User: The target is a TfoX/Sxy family protein from Chloroflexota.

Target sequence: MGKKGARKSSVAAVAAAEMLEALRPVGTISSRSMFGGFGLFDSGTMFAIVDSSGRLFFRVDSNTTERYENAGSKKHKPMPYFEVPVDVLDDDSQLIEWASEAAQVAHAAKTGE

Starting nanobody, numbered sequentially along the chain: QVQLVESGGGPVEAGGSLRLSCAASGRTDSINYMAWFRQAPGKEREFLSVLRWNDGFTSIADSVKGRFTMSRDPAKITVYLQMNGLKPEDTAVYYCAATSTPYIYTAVYSGAYADWGQGTQVTVSS

The two are predicted to dock like this:
């Protein structure tokens, strides 16, 4: 047993499920359980992380990191992911904009390697 | 507006237990989440636990998991924080907060909370 749905969901699982719904405009969004949390994928490419505490991190590169740093966001070390500011989480249009940027960054990184 | 009143704080010996209560009144139909935070002198406000009002789902911060639990009484529109195995480092002002955000990924952040109680002091002595 231990099957999904038979036990109480973790905060990470609840957050991931909510984020999948909120980010549907971004693309073909899916999630996969990762040790302690979840990875979020757009068309099979990971662009976001939900950690064990339910906190959301988006993929960045050298061009996109500054807006996170200016907001005081923490990095998900050592990965190129930064915590999404609560002001962004609280605004549907900003959330979709920042998520779309993260997905684009993730796709570019995959094709460049 | 939601008004929140915490109670149940006070002095307690290390190893002891306390139950904090937070009664909500006013526009309580707007509440989607209630949460407990604490703030020790000179420290940032720390998230402890969150409860989703519609179904009672709770999550507790790792730092206090196994010792603290959150629960509710829907009839009284009240949440509780049961604190067991108290340590001197648990000494802080404990705050109750409420938010209308529909999302757990927002409700784990103090910045998502518009309504706060005045706080109740918990002092844990050796």

Reply: Every structure and outcome here comes from prediction, and none has been measured in a binding experiment.

User: What does V108D do in the nanobody's CDR3?

Reply: It comes out far behind in the prediction, so the starting sequence remains the working design. V108 lightly touches target V11, S53, G54 and R55, while the aspartate candidate has no reliable pose. A charge may be hard to accommodate in that partly sheltered spot.

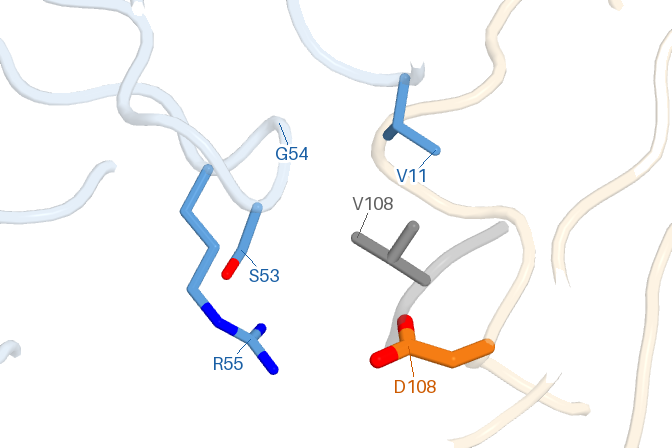
V108D near target V11, S53, G54 and R55, with the old side chain gray, the new one orange and target residues blue. Throughout, dashed lines are the polar contacts of just the one model drawn; only those that persist from model to model count as bonds in the text.

User: What about I104L+A112D, both in CDR3?

Reply: The modelled interface deteriorates sharply. I104 lies against target V11, V14, A15 and E18; leucine keeps the backbone hydrogen bond to E18 but rests only on the valines. D112 replaces an alanine grazing target V86 and brings a negative charge near target D90. Either could outweigh the contacts gained elsewhere.

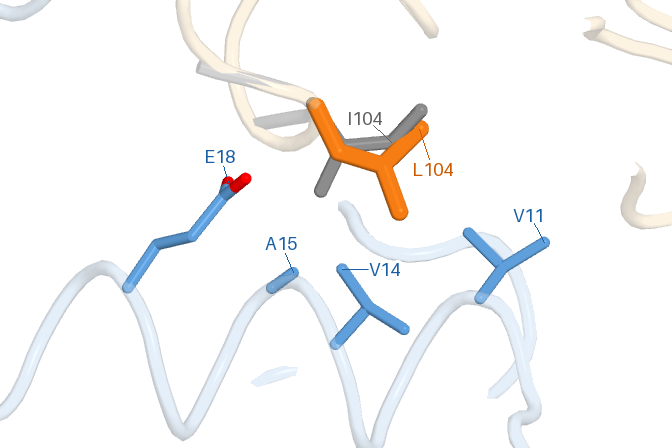
I104L beside target V11, V14, A15 and E18.

User: And I104L+T106K?

Reply: This is also a much poorer predicted binder. L104 again loses the packing against target A15 and E18. K106, like the threonine, only skims target L89 and D90, forming no salt bridge. The recurring loss makes leucine's branching a suspect, though it is not tested alone.

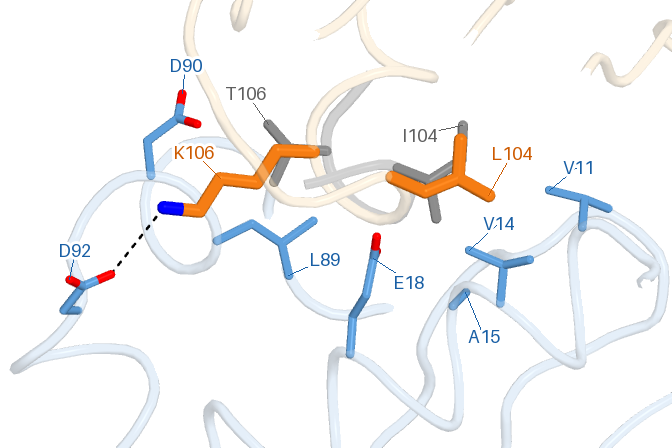
I104L+T106K with target V11, V14, A15, E18, L89 and D90.

User: How does F57D+Y105K fare?

Reply: It falls far behind in the prediction, with no dependable pose. F57 in CDR2 covers target S9, V11 and V14, and Y105 in CDR3 lies against target E18, M19, L89 and L95. Putting charges on these largely nonpolar patches is probably costly, but the two effects cannot be separated.

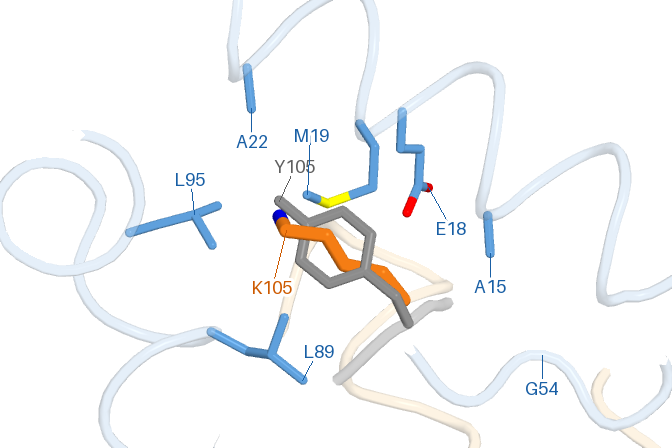
Y105K among target E18, M19, L89 and L95.

User: What happens with Y109R+A112P in CDR3?

Reply: The pair is predicted to destabilize the complex greatly. Y109 rests on target R55, E83, V86 and L89 and hydrogen-bonds to E83; here arginine makes only a salt bridge to E83. P112 still just grazes target V86, while binder Y105 loses target E18 and L95. Proline might distort the loop, but neither swap is isolated.

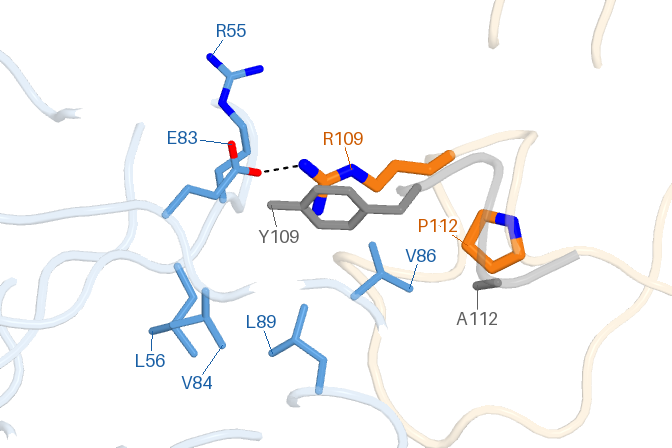
Y109R+A112P near target R55, E83, V86 and L89.

User: Does T101I, earlier in CDR3, change anything?

Reply: It makes a poorer predicted binder. Threonine and isoleucine both have only marginal contact with target D90, so the contacts do not explain the decline.

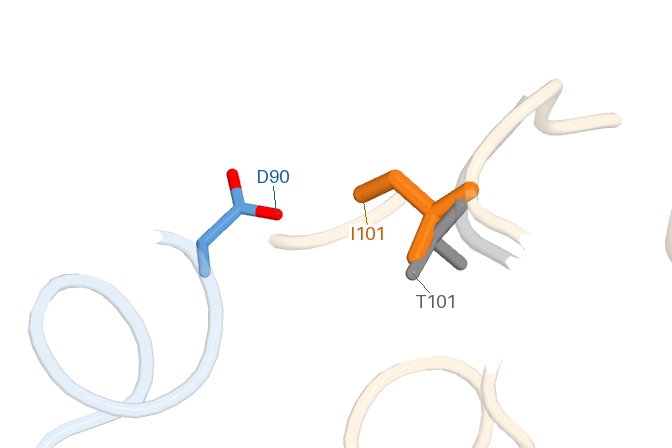
T101I beside target D90.

User: How about Y109W+G111A?

Reply: That candidate comes out behind in the prediction. W109 still lies on target R55, E83 and V86 but loses L89 and the hydrogen bond to E83. A111 sits more closely on V86 than glycine does, while binder Y105 loses target L95. The missing polar link may contribute.

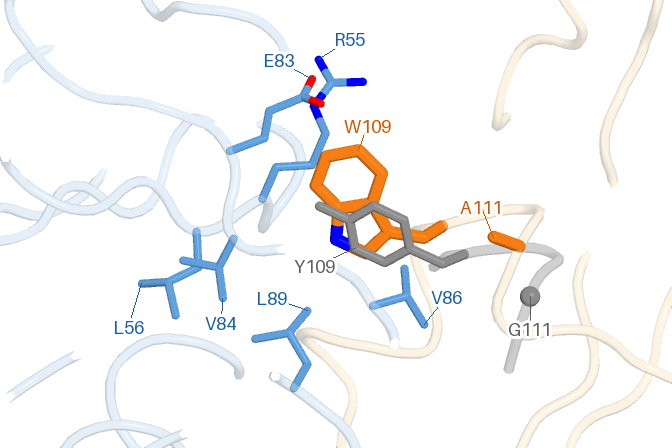
Y109W+G111A with target R55, E83, V86 and L89.

User: What is the effect of Y103K+T106V in CDR3?

Reply: The modelled interface improves, and this becomes the working design. Y103 rests on target E18, whereas K103 forms a salt bridge with target D92 and hydrogen-bonds to the backbone of L89 and D90. V106 settles against target L89 and D90, which threonine only skims. A positive charge suits that acidic loop and valine suits the leucine, so both may help.

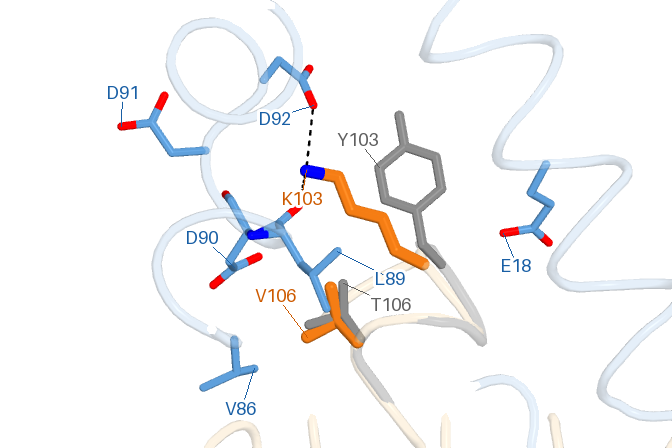
Y103K+T106V with target E18, L89, D90 and D92.

User: What if K103R follows?

Reply: The prediction is essentially level, so K103 stays. Arginine forms salt bridges with target D90 and D92 but gives up lysine's hydrogen bonds to the target backbone. Either positive side chain seems to serve.

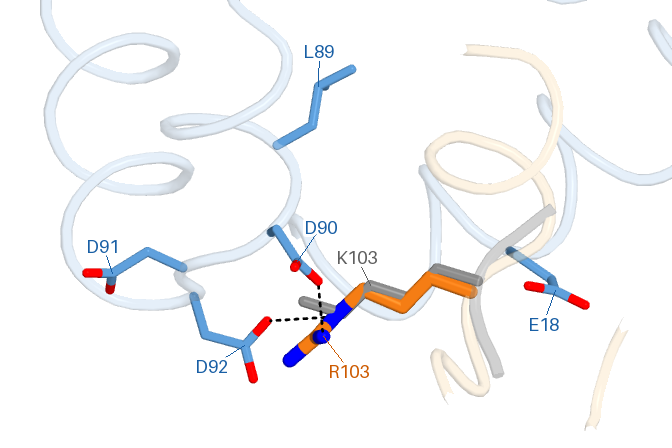
K103R near target L89, D90 and D92.

User: What does I104H+V108Q do to the working design?

Reply: It is predicted to destabilize the complex severely. H104 keeps target V14 and E18, including the backbone hydrogen bond, but loses V11 and A15. Q108 moves from valine's light contacts to packing on target V11. Both add polarity beside a nonpolar helix face, a plausible cost.

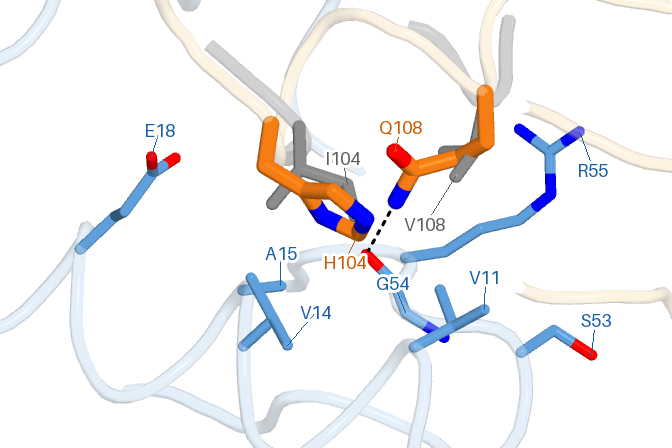
I104H+V108Q with target V11, V14, A15 and E18.

User: And Y105M alone?

Reply: Methionine gives a poorer predicted binder. It keeps target M19 and L89 and adds A15 and L56, but loses E18 and L95. Binder R52 also loses its salt bridge to target E18, and K103 its hydrogen bond to the target D90 backbone. A broad ring seems to fit better than a flexible chain.

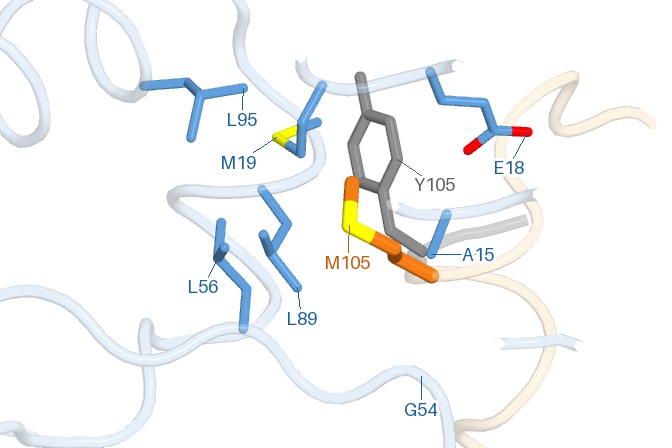
Y105M among target A15, E18, M19, L56, L89 and L95.

User: Where does V108Q+Y109V land?

Reply: Behind the working design in the prediction. Q108 lies against target V11 and G54, but V109 retains only target V86, losing R55, L89 and all contact with E83. Valine probably lacks the reach and polar tip useful there, although glutamine may share the cost.

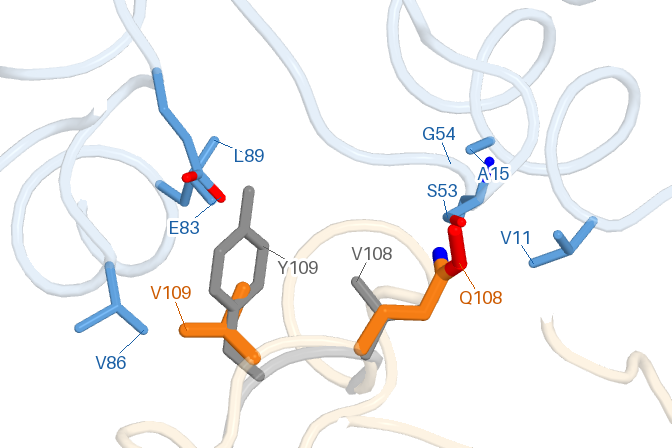
V108Q+Y109V with target V11, G54, E83, V86 and L89.

User: What about Y109R by itself?

Reply: It comes out ahead in the prediction and joins the working design. Like tyrosine, R109 lies along target E83, V86 and L89, but it adds a salt bridge to E83 and a hydrogen bond to the V84 backbone. These apparently outweigh nearby target R55's like charge and the loss of binder R52's bridge to target E18. The earlier result with Y109R may therefore reflect A112P or the different residues at 103 and 106.

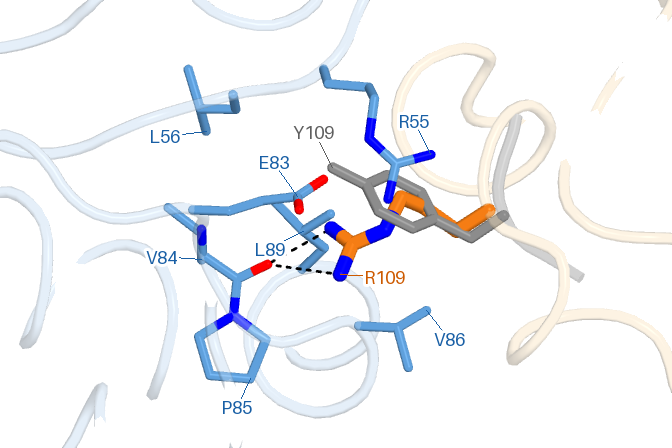
Y109R with target R55, E83, V84, V86 and L89.

User: Then I104V+R109Y?

Reply: The modelled interface deteriorates. The shorter V104 keeps target V14, A15 and E18 but no longer reaches V11. Y109 trades the salt bridge to target E83 for a hydrogen bond and loses the V84 backbone. Undoing the arginine could explain the decline, so valine's own effect is unclear.

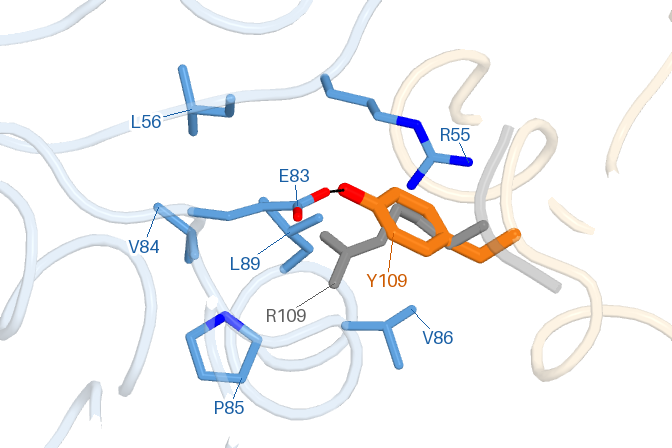
R109Y near target R55, E83, V84, V86 and L89.

User: What comes of Y33L+T58S, in CDR1 and CDR2?

Reply: It is a better predicted binder, and both swaps are carried forward. L33 drops tyrosine's faint contact with target E18, and S58 brushes target K8 and S9, where threonine has no lasting contact.

The benefit may be indirect. Binder R52 regains its salt bridge to target E18, K103 gains one to target D90, and Y105 reaches target A15. In exchange, I104 leaves target V11, and hydrogen bonds from binder D62 to target S52 and from K103 to the target L89 backbone disappear. Neither swap can be credited alone.

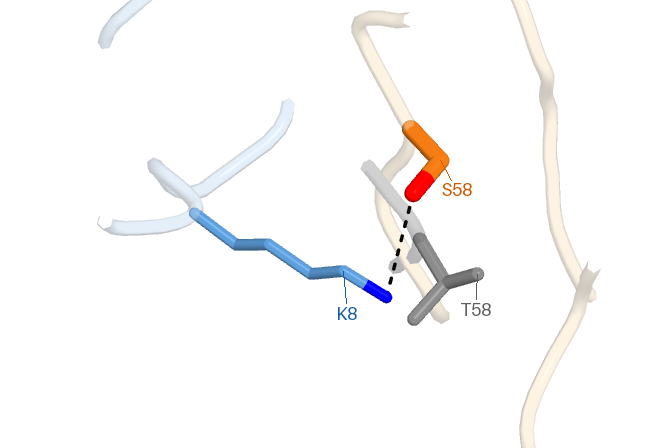
T58S beside target K8.

User: How does F57L+V108W compare?

Reply: It trails far behind in the prediction and yields no trustworthy pose. In the working design, F57 rests on target S9 and V14, and V108 on target V11. Tryptophan may be too bulky there, though leucine's part is unknown.

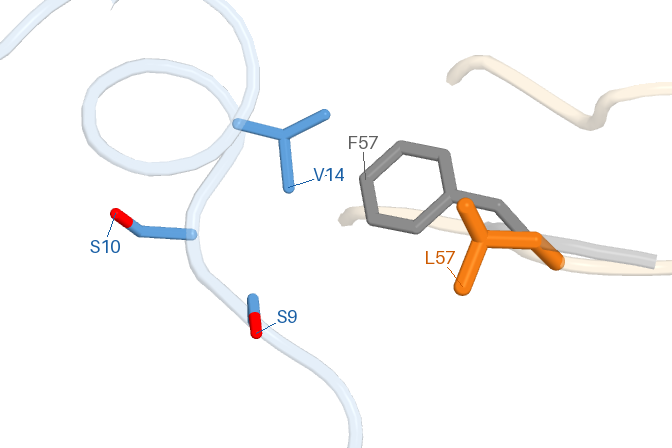
F57L, laid onto the earlier design's pose, with target S9, S10 and V14.

User: And F57I alone?

Reply: Predicted binding is about unchanged, and F57 stays. Isoleucine loses the ring's contacts with target S9 and V14, and some contacts elsewhere go too. However, binder F47 and the I60 backbone now engage target V11, and binder D62 meets target S52. That may compensate, suggesting the ring is not essential.

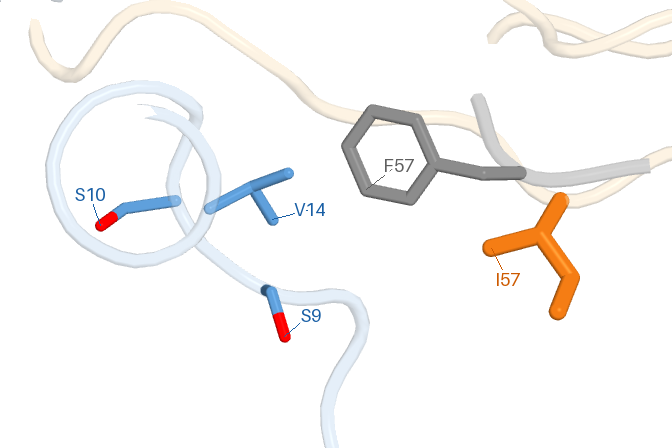
F57I near target S9, S10 and V14.

User: What does Y105P do?

Reply: The modelled interface deteriorates substantially. Tyrosine here spans target A15, E18, M19, A22, L89 and L95. Proline picks up L56 but loses E18, A22 and L95, while binder K103 loses its salt bridge to target D90. The small ring probably underfills the site and may constrain the loop.

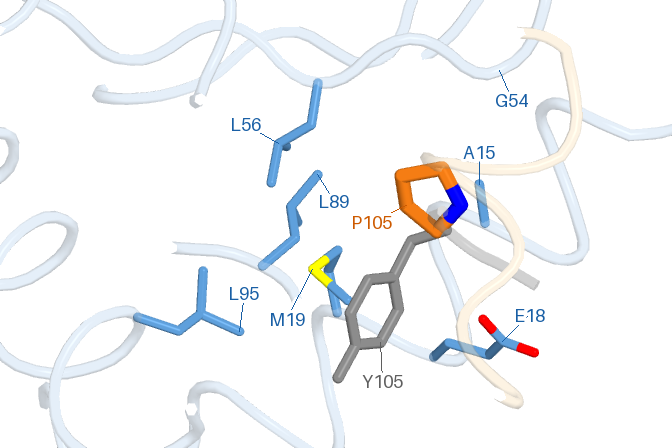
Y105P among target A15, E18, M19, L56, L89 and L95.

User: And Y105D?

Reply: Aspartate makes a far poorer predicted binder, and the pose shifts. D105 rests only on target L56, giving up all of tyrosine's partners, and binder K103 again loses its bridge to target D90. A short, charged side chain appears ill suited to this hydrophobic pocket.

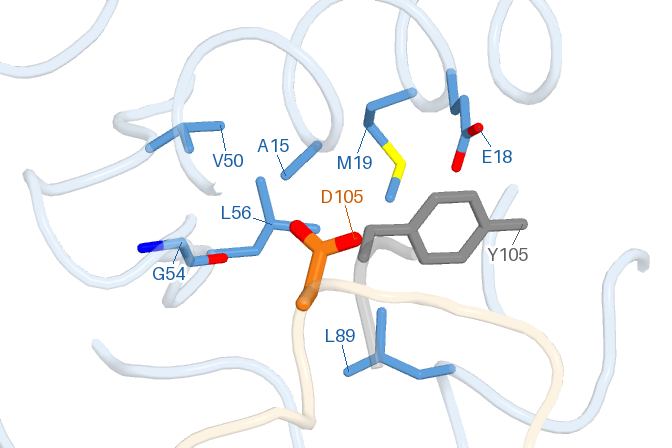
Y105D with target A15, E18, M19, L56 and L89.

User: Which design is best overall, and what does this target want?

Reply: The best carries Y33L+T58S+Y103K+T106V+Y109R. It comes out far ahead of the start in the prediction, with a confidently modelled interface.

Final sequence: QVQLVESGGGPVEAGGSLRLSCAASGRTDSINLMAWFRQAPGKEREFLSVLRWNDGFSSIADSVKGRFTMSRDPAKITVYLQMNGLKPEDTAVYYCAATSTPKIYVAVRSGAYADWGQGTQVTVSS

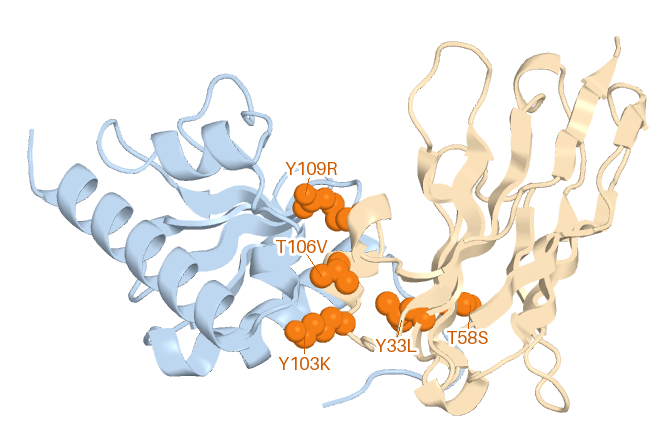
The final complex, with the target pale blue, the binder pale orange and side chains that differ from the start as orange spheres.

The predictions favor a hydrophobic CDR3 center flanked by positive charges. Binder Y105 supplies a broad ring between the target's A15 to A22 stretch and L89 and L95. I104 fits against target V14, A15 and E18, while small nonpolar V106 and V108 meet target L89 and V11. Position 103 suits lysine or arginine facing target D90 and D92, and 109 suits arginine reaching target E83 and the V84 backbone.

Outside CDR3, binder R52 and framework E44 pair with target E18 and K74, and S59 hydrogen-bonds to the target backbone at S9 and V11. Position 57 accepts phenylalanine or isoleucine, and L33 and S58 are favored as a pair.

The predictions argue against methionine, proline or a charge at 105, aspartate at 108 and isoleucine at 101. With less certainty, since the evidence comes from paired swaps, they also discourage replacing I104, enlarging V108, and putting aspartate or proline at 112.